# Side-chain swaps in a minibinder against a DinB-like domain-containing protein

The target was a DinB-like domain-containing protein.

Target sequence: METQVSSEKLLVDAALKQWQTGVDRANKLFGGASHEVLEREVAPGKNRLIYLLGHLLAVSDTMYATLRLGERLHPEYDAMFLKSSDRAVTPIASAEELKAAWVVVHERLQVEMAKLSAAEWLERHASVSEEDFVKEPHRNRFAILLGRTNHLSYHLGQVVLTK

Starting binder sequence: MTARERAEALVRGGASREEVLRQLRRDYREGVREVGNPSVARLLGEMLRMIAELPEDMGDEAFAQQAAEFAELVDRFREQARRARQ

Backbone model:
């Protein structure tokens, strides 16, 4: 016998499940990858797997700020993995460092996202002023979550195809 | 016929993404009207917006899956709302 779940909670929970499914898939793909595998490019001349690990990690870390959940855990990764293309910055964080940070960033993010009500999910994200949000209410936390889930799935498709 | 069944039939029939999205928007509007909950309308609307903005290079199969899952949410949500009114 199930407790009745509000319509809003059902939708929020569906989106959070999609996000977490992507995170779990990434955990399996990257966690099992050796240093040799992480140095491989998804295709000749394209990003290395280690860069994609760092990129996805940095993007997830930005969500603390963008979703207005609290302080970033790893703002230093932006220079390596958001503001620069692969190989443009050296040295980068090691695979060992990135894998460890990945676990912490995503575990804490899950905890913080679970605290938000449906109404809070529909509030503005950090890059939108209250004045602009009145005119553009689609620029909310929920839209960010959906977009970041899509972005994660996109790059995981590249990872799966890497030889 | 459910919203999911309509979306899947269009995909099997070779419908373009625009044609599938047009049908999803119709089912969305009917569903949110029946439910009458502004927060649900906004949440579902963001999901539909995300599907409409999926890049072409993610492939038609990924799009079709997202469309079917969205339509199923609309179906479930309408059923839940109907039961709540009884």
């Amino acid at each position: 016998m199930e407790t009745q779940v509000s319509s809003e909670k059902l939708l929020v929970d569906a989106a959070l499940k999609q996000w977490q499914t992507g995170v779990d898939r990434a955990n399996k793909l990257f966690g099992g990858a050796s240093h040799e595998v992480l140095e491989r490019e998804v295709a000749p001349g394209k990003n290395r797997l280690i860069y994609l690990l760092g990129h996805l990690l940095a993007v997830s870390d930005t969500m603390y700020a963008t979703l207005r959940l609290g302080e970033r855990l790893h703002p230093e990764y932006d220079a390596m993995f958001l503001k620069s293309s692969d190989r443009a910055v050296t040295p980068i964080a090691s695979a060992e460092e990135l894998k460890a940070a990945w676990v912490v960033v995503h575990e804490r993010l899950q905890v913080e996202m679970a605290k938000l009500s449906a109404a809070e999910w529909l509030e503005r994200h950090a890059s939108v002023s209250e004045e602009d949000f009145v005119k553009e209410p689609h620029r909310n936390r929920f839209a960010i979550l959906l977009g970041r889930t899509n972005h994660l799935s996109y790059h995981l498709g590249q990872v799966v195809l890497t030889k | 016929m459910t919203a999911r069944e309509r979306a899947e039939a269009l995909v099997r029939g070779g419908a373009s993404r625009e044609e599938v999205l047009r049908q999803l928007r119709r089912d969305y509007r009917e569903g949110v009207r029946e439910v009458g909950n502004p927060s649900v309308a906004r949440l579902l609307g963001e999901m539909l917006r995300m599907i409409a903005e999926l890049p072409e290079d993610m492939g038609d199969e990924a799009f079709a899956q997202q469309a079917a899952e969205f339509a199923e949410l609309v179906d479930r949500f309408r059923e839940q709302a109907r039961r709540a009114r009884q």

None of these binders was made or assayed, so all structures and binding effects are computed predictions.

## Threonine in place of Glu46

The predicted outcome of threonine in place of the binder's Glu46 was a large gain in binding. From the binder's third helix, glutamate had rested against target His138 and Phe142 and hydrogen-bonded to Asn140. Threonine kept the bond and the Phe142 contact while trading His138 for Ala143, and binder Gln66 gained a hydrogen bond to target Asn150. A compact, uncharged side chain probably suited this partly nonpolar site better. The mutant became the current lead.

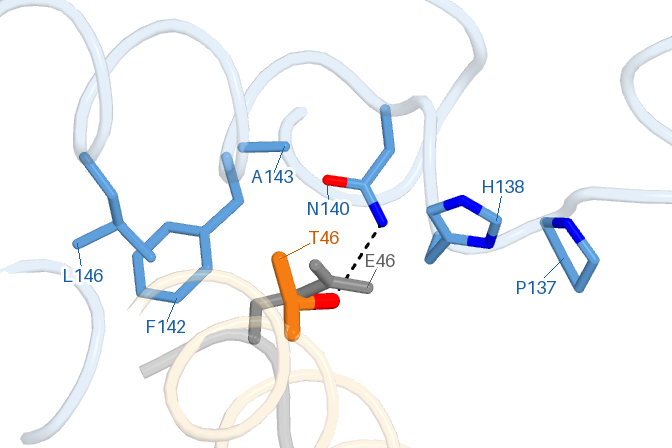
Threonine (orange) in place of Glu46 (gray), with target residues in blue, including His138, Asn140, Phe142 and Ala143. These views use one predicted model apiece and draw its polar contacts as dashes; the discussion ignores those that don't recur across predictions.

## Glutamate in place of Met47

With glutamate in place of Met47, the predicted call was far worse than the current lead. This third-helix methionine had lain against target Leu11, Phe142 and Leu146, whereas the mutant could not be placed reliably on the target. Burying a charge in that hydrophobic patch was the likely cost, and Met47 stayed.

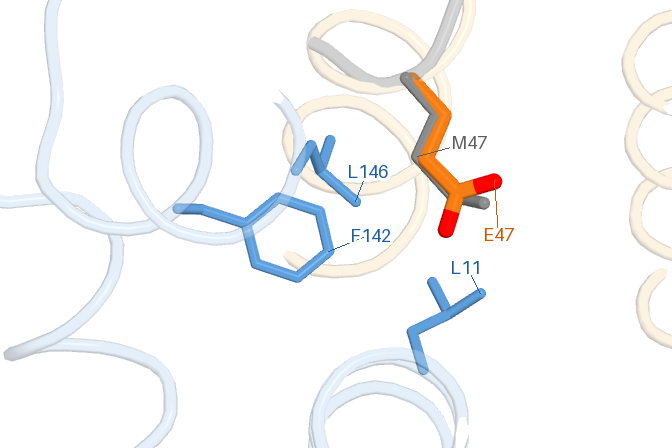
Glutamate in place of Met47, overlaid on the lead's pose beside target Leu11, Phe142 and Leu146.

## Isoleucine in place of both Arg42 and Leu43

According to the prediction, isoleucine in place of both Arg42 and Leu43 made the binder far worse at holding the target. Arg42, in the third helix, had hydrogen-bonded to the backbone of target Leu122 and Pro137, but its replacement merely touched Pro137. At position 43, isoleucine kept leucine's contacts with target Glu8, Leu11, Leu122 and Phe142 but lost Val12. Either change could have contributed, and neither was kept.

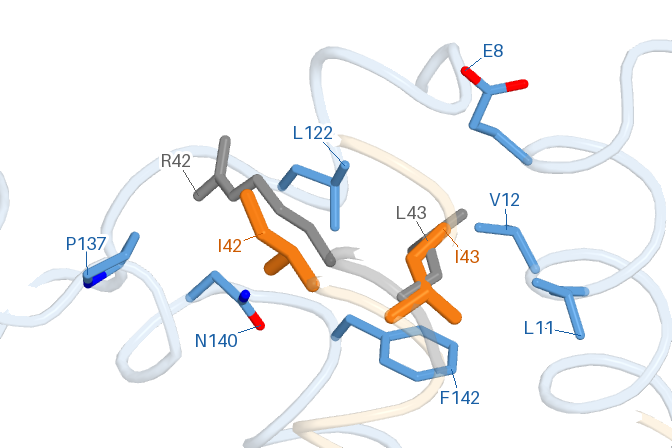
Isoleucine in place of Arg42 and Leu43, near target Glu8, Leu11, Val12, Leu122, Pro137 and Phe142.

## Glycine in place of Arg42

Glycine in place of Arg42 had a plain loss as its modelled consequence for complex formation. Glycine only grazed target Leu122, and the hydrogen bonds to the target backbone disappeared. This single swap suggested that arginine's long, hydrogen-donating side chain mattered in its own right. The current lead retained it.

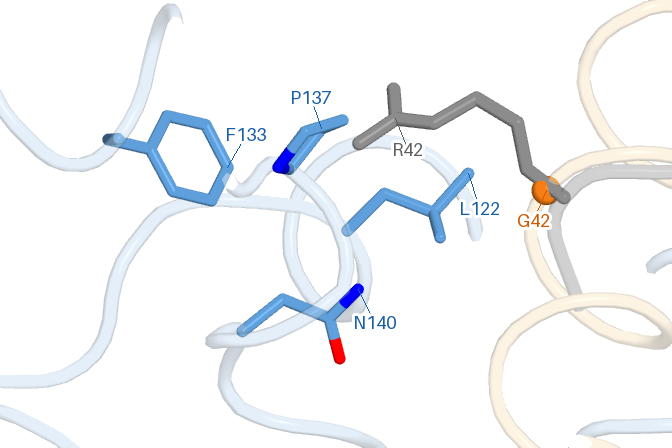
Glycine in place of Arg42, with target Leu122, Phe133, Pro137 and Asn140.

## Asparagine in place of Ser39

The computed outcome of asparagine in place of Ser39 was no real change in binding. Early in the third helix, serine had leaned on target Glu8. Asparagine added a hydrogen bond to that residue and a contact with target Leu122, while binder Asn37 also settled against Glu8. The extra contacts brought no evident benefit, perhaps because the new bond only replaced bonds to water. Ser39 remained.

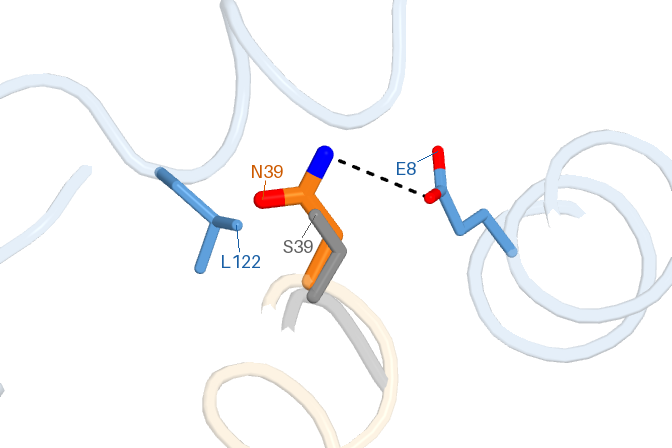
Asparagine in place of Ser39, beside target Glu8 and Leu122.

## Asparagine in place of Val40

For asparagine in place of Val40, the call was far worse predicted binding. Valine had sat against target Ser7 and Glu8 from the third helix, and the mutant yielded no dependable bound arrangement. A polar amide may have been poorly tolerated where a small hydrophobic group had fitted closely. The swap was dropped.

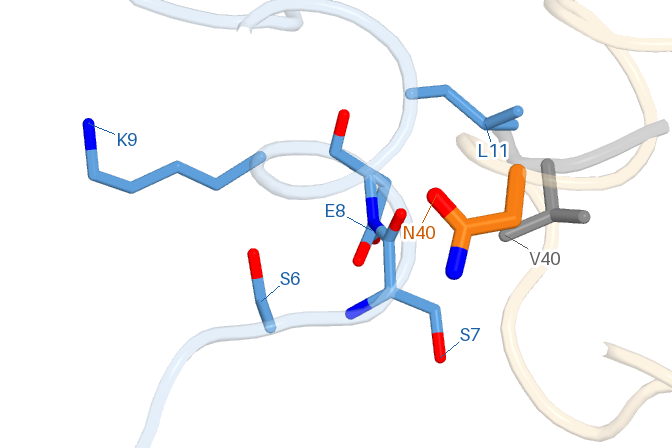
Asparagine in place of Val40, overlaid on the lead's pose near target Ser7, Glu8 and Leu11.

## Serine in place of Leu54

The prediction indicated that serine in place of Leu54 made the binder worse at holding the target. This loop leucine had only brushed target Asn150, and serine made no lasting contact. Binder Met58, however, also lost its contact with target Tyr154, so leucine may have served mainly to position the loop. Leu54 was kept.

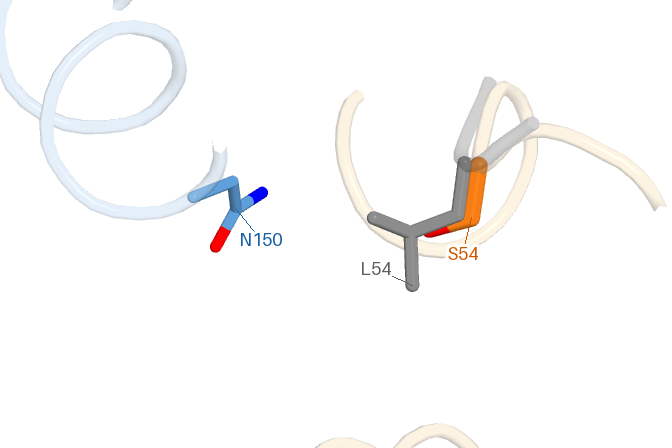
Serine in place of Leu54, with target Asn150.

## Phenylalanine in place of Val40

Phenylalanine in place of Val40 led to a predicted loss in complex formation. The ring still touched target Ser7 but exchanged Glu8 for Leu11. Binder Leu73 lost its own contact with Leu11, while binder Phe77 reached target Leu10. The bulkier residue apparently disturbed the neighbouring packing, suggesting that size mattered here as well as polarity. The current lead was unchanged.

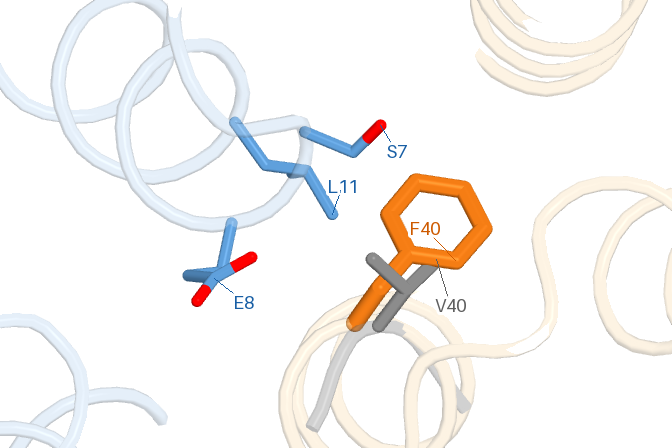
Phenylalanine in place of Val40, with target Ser7, Glu8 and Leu11.

## Tyrosine in place of Met50

The expected outcome of tyrosine in place of Met50 was a loss of binding. From the third helix, methionine had covered target Ala143 and Leu146. Tyrosine kept Leu146, gave up Ala143 and reached Gly147 and Asn150, hydrogen-bonding to the latter, while binder Met58 came away from target Tyr154. The rigid ring may have displaced the nearby loop at a cost that outweighed the new bond. Met50 stayed.

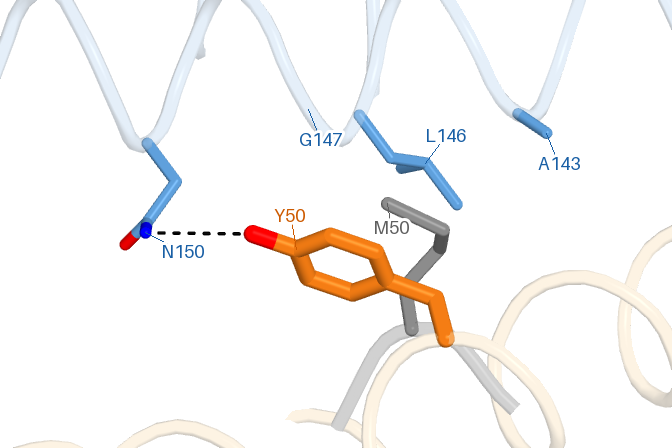
Tyrosine in place of Met50, with target Ala143, Leu146, Gly147 and Asn150.

## Phenylalanine in place of Val40 and threonine in place of Arg49

For phenylalanine in place of Val40 together with threonine in place of Arg49, the computed call was far worse. In the current lead, Val40 met target Ser7 and Glu8, and Arg49, further along the same helix, met target His138. No trustworthy complex emerged for the mutant. Because phenylalanine alone had cost less, removing Arg49 probably added to the damage. Both swaps were discarded.

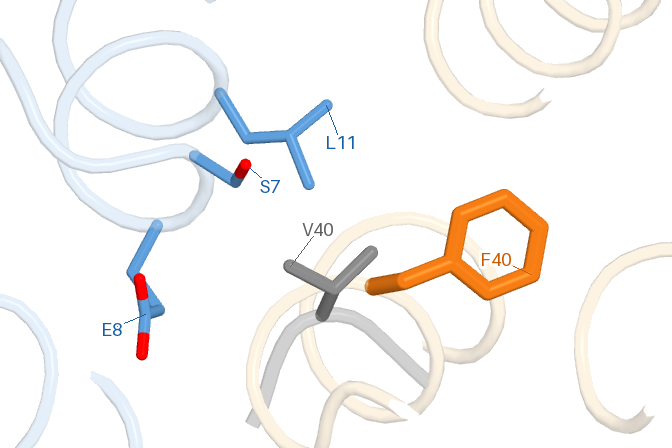
Phenylalanine in place of Val40 in the double mutant, overlaid on the lead's pose near target Ser7, Glu8 and Leu11.

## Tyrosine in place of Ala62 and phenylalanine in place of Glu69

According to the prediction, tyrosine in place of Ala62 and phenylalanine in place of Glu69 made the binder better at holding the target. Neither fourth-helix position had engaged the target consistently before. Tyrosine now lay against target Asn150 and Ser153, hydrogen-bonding to Asn150, and phenylalanine met target Ala14 and Gln18. Binder Gln66 lost its bond to Asn150, and binder Leu73 its contact with target Leu11. The larger rings probably helped by widening the interface, although their separate contributions were unknown. This mutant became the current lead.

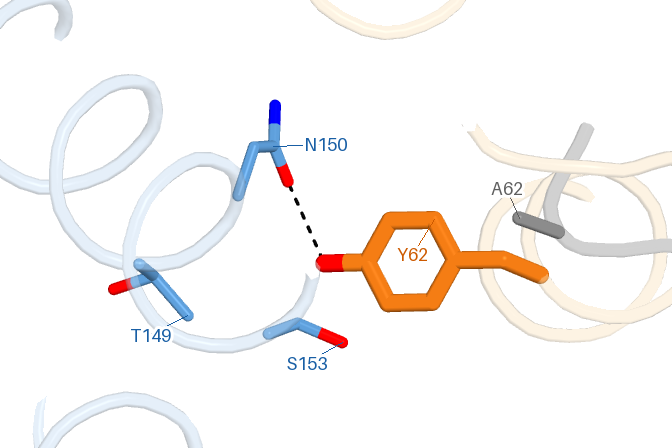
Tyrosine in place of Ala62, with target Thr149, Asn150 and Ser153.

## Arginine in place of Leu43 and glycine in place of Met58

Arginine in place of Leu43 and glycine in place of Met58 brought a large modelled loss in complex formation. Leu43 had nestled among target Glu8, Leu11, Val12, Leu122 and Phe142, while Met58 had reached from its loop to target Asn150 and Tyr154. The mutant found no convincing position on the target. A charge in the largely hydrophobic pocket, the missing loop side chain, or both could have been responsible. Neither swap was retained.

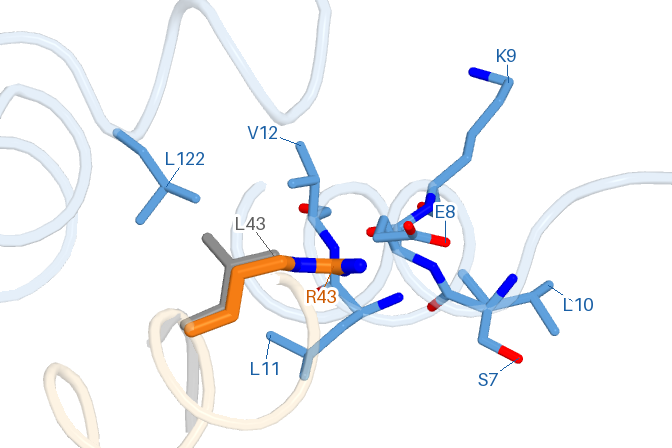
Arginine in place of Leu43, overlaid on the lead's pose near target Glu8, Leu11, Val12 and Leu122.

## Valine in place of Phe77

The predicted outcome of valine in place of Phe77 was a gain in binding. Both side chains touched target Ser7 and Leu11 from the fourth helix, but their neighbours behaved differently. Binder Leu73 now met target Leu11 and Ala14, and binder Arg76 met target Leu10, although binder Met58 left target Asn150. The smaller residue may have let the helix settle closer. The mutant took over as the current lead.

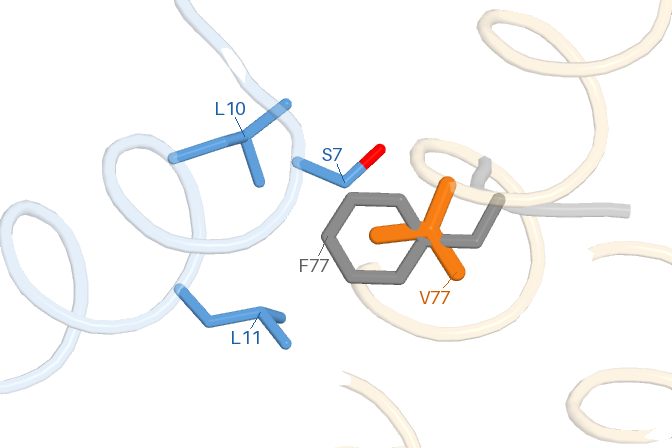
Valine in place of Phe77, with target Ser7, Leu10 and Leu11.

## Methionine in place of Leu43 and asparagine in place of Thr46

With methionine in place of Leu43 and asparagine in place of Thr46, the call was no real difference in predicted binding. Methionine kept all of leucine's contacts and added target Ala118. Asparagine retained target Asn140 and Phe142, lost Ala143 and hydrogen-bonded to the His138 backbone. Binder Met50 reached target Asn150 and binder Asp57 bonded to target Tyr154, but binder Arg42 exchanged its backbone bonds for simple contact with target Pro137. These changes may have offset one another, and the current lead stood.

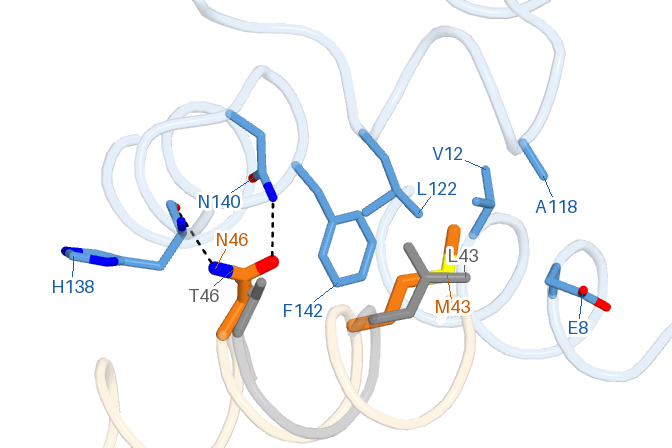
Methionine in place of Leu43 and asparagine in place of Thr46, with target Val12, Ala118, Leu122, His138, Asn140 and Phe142.

## Threonine in place of Arg76 and isoleucine in place of Val77

As modelled, threonine in place of Arg76 and isoleucine in place of Val77 made the binder no better or worse at holding the target. In the fourth helix, position 76 still touched target Leu10, and position 77 still touched target Ser7 and Leu11. Binder Met58 regained target Asn150. The preserved packing probably explained the similar result, and neither swap was carried forward.

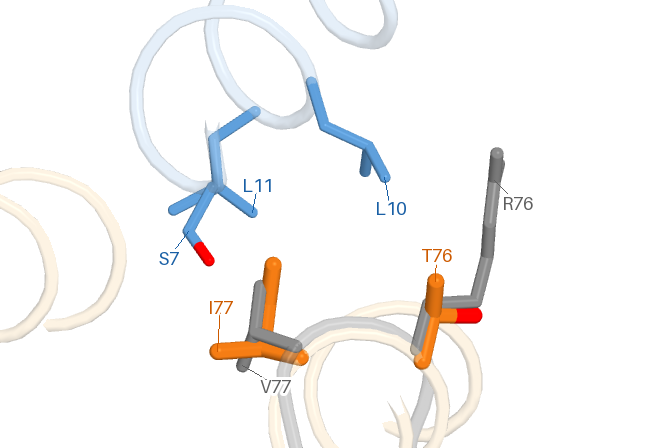
Threonine in place of Arg76 and isoleucine in place of Val77, with target Ser7, Leu10 and Leu11.

## The design with Thr46, Tyr62, Phe69 and Val77

The best design overall carried Thr46, Tyr62, Phe69 and Val77. It was predicted to bind far better than the starting binder, with a confidently modelled interface.

Final binder sequence: MTARERAEALVRGGASREEVLRQLRRDYREGVREVGNPSVARLLGTMLRMIAELPEDMGDEYFAQQAAFFAELVDRVREQARRARQ

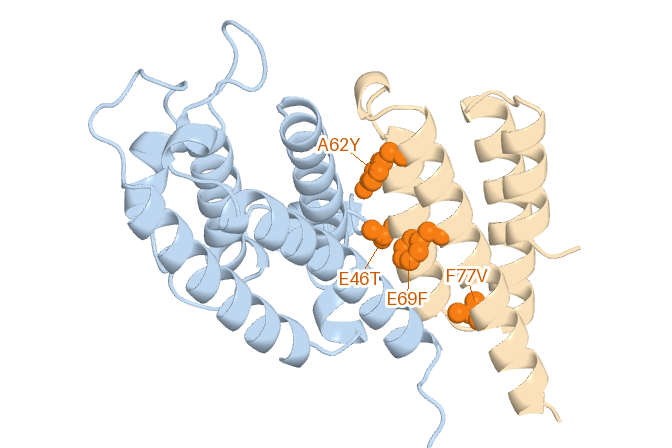
The final complex, with the target in pale blue, the binder in pale orange and the side chains that differ from the start as orange spheres.

The predictions favored a hydrophobic core on the binder's third helix, with Leu43, Met47 and Met50 covering the patch formed by target Leu11, Val12, Leu122, Phe142 and Leu146. Around it, they favored a small nonpolar residue at position 40, an arginine at 42 to reach the target backbone, and a compact, neutral hydrogen-bonding residue at 46 facing target Asn140. On the fourth helix, they preferred aromatic rings at 62 and 69, tested only as a pair, and valine or isoleucine at 77. Keeping Leu54 in the loop was also favored, as, less certainly, were Arg49 and Met58. The changes they argued against were a charge at 47 and probably at 43, a polar or bulky residue at 40, a shortened side chain at 42, and a large ring at 50 or 77.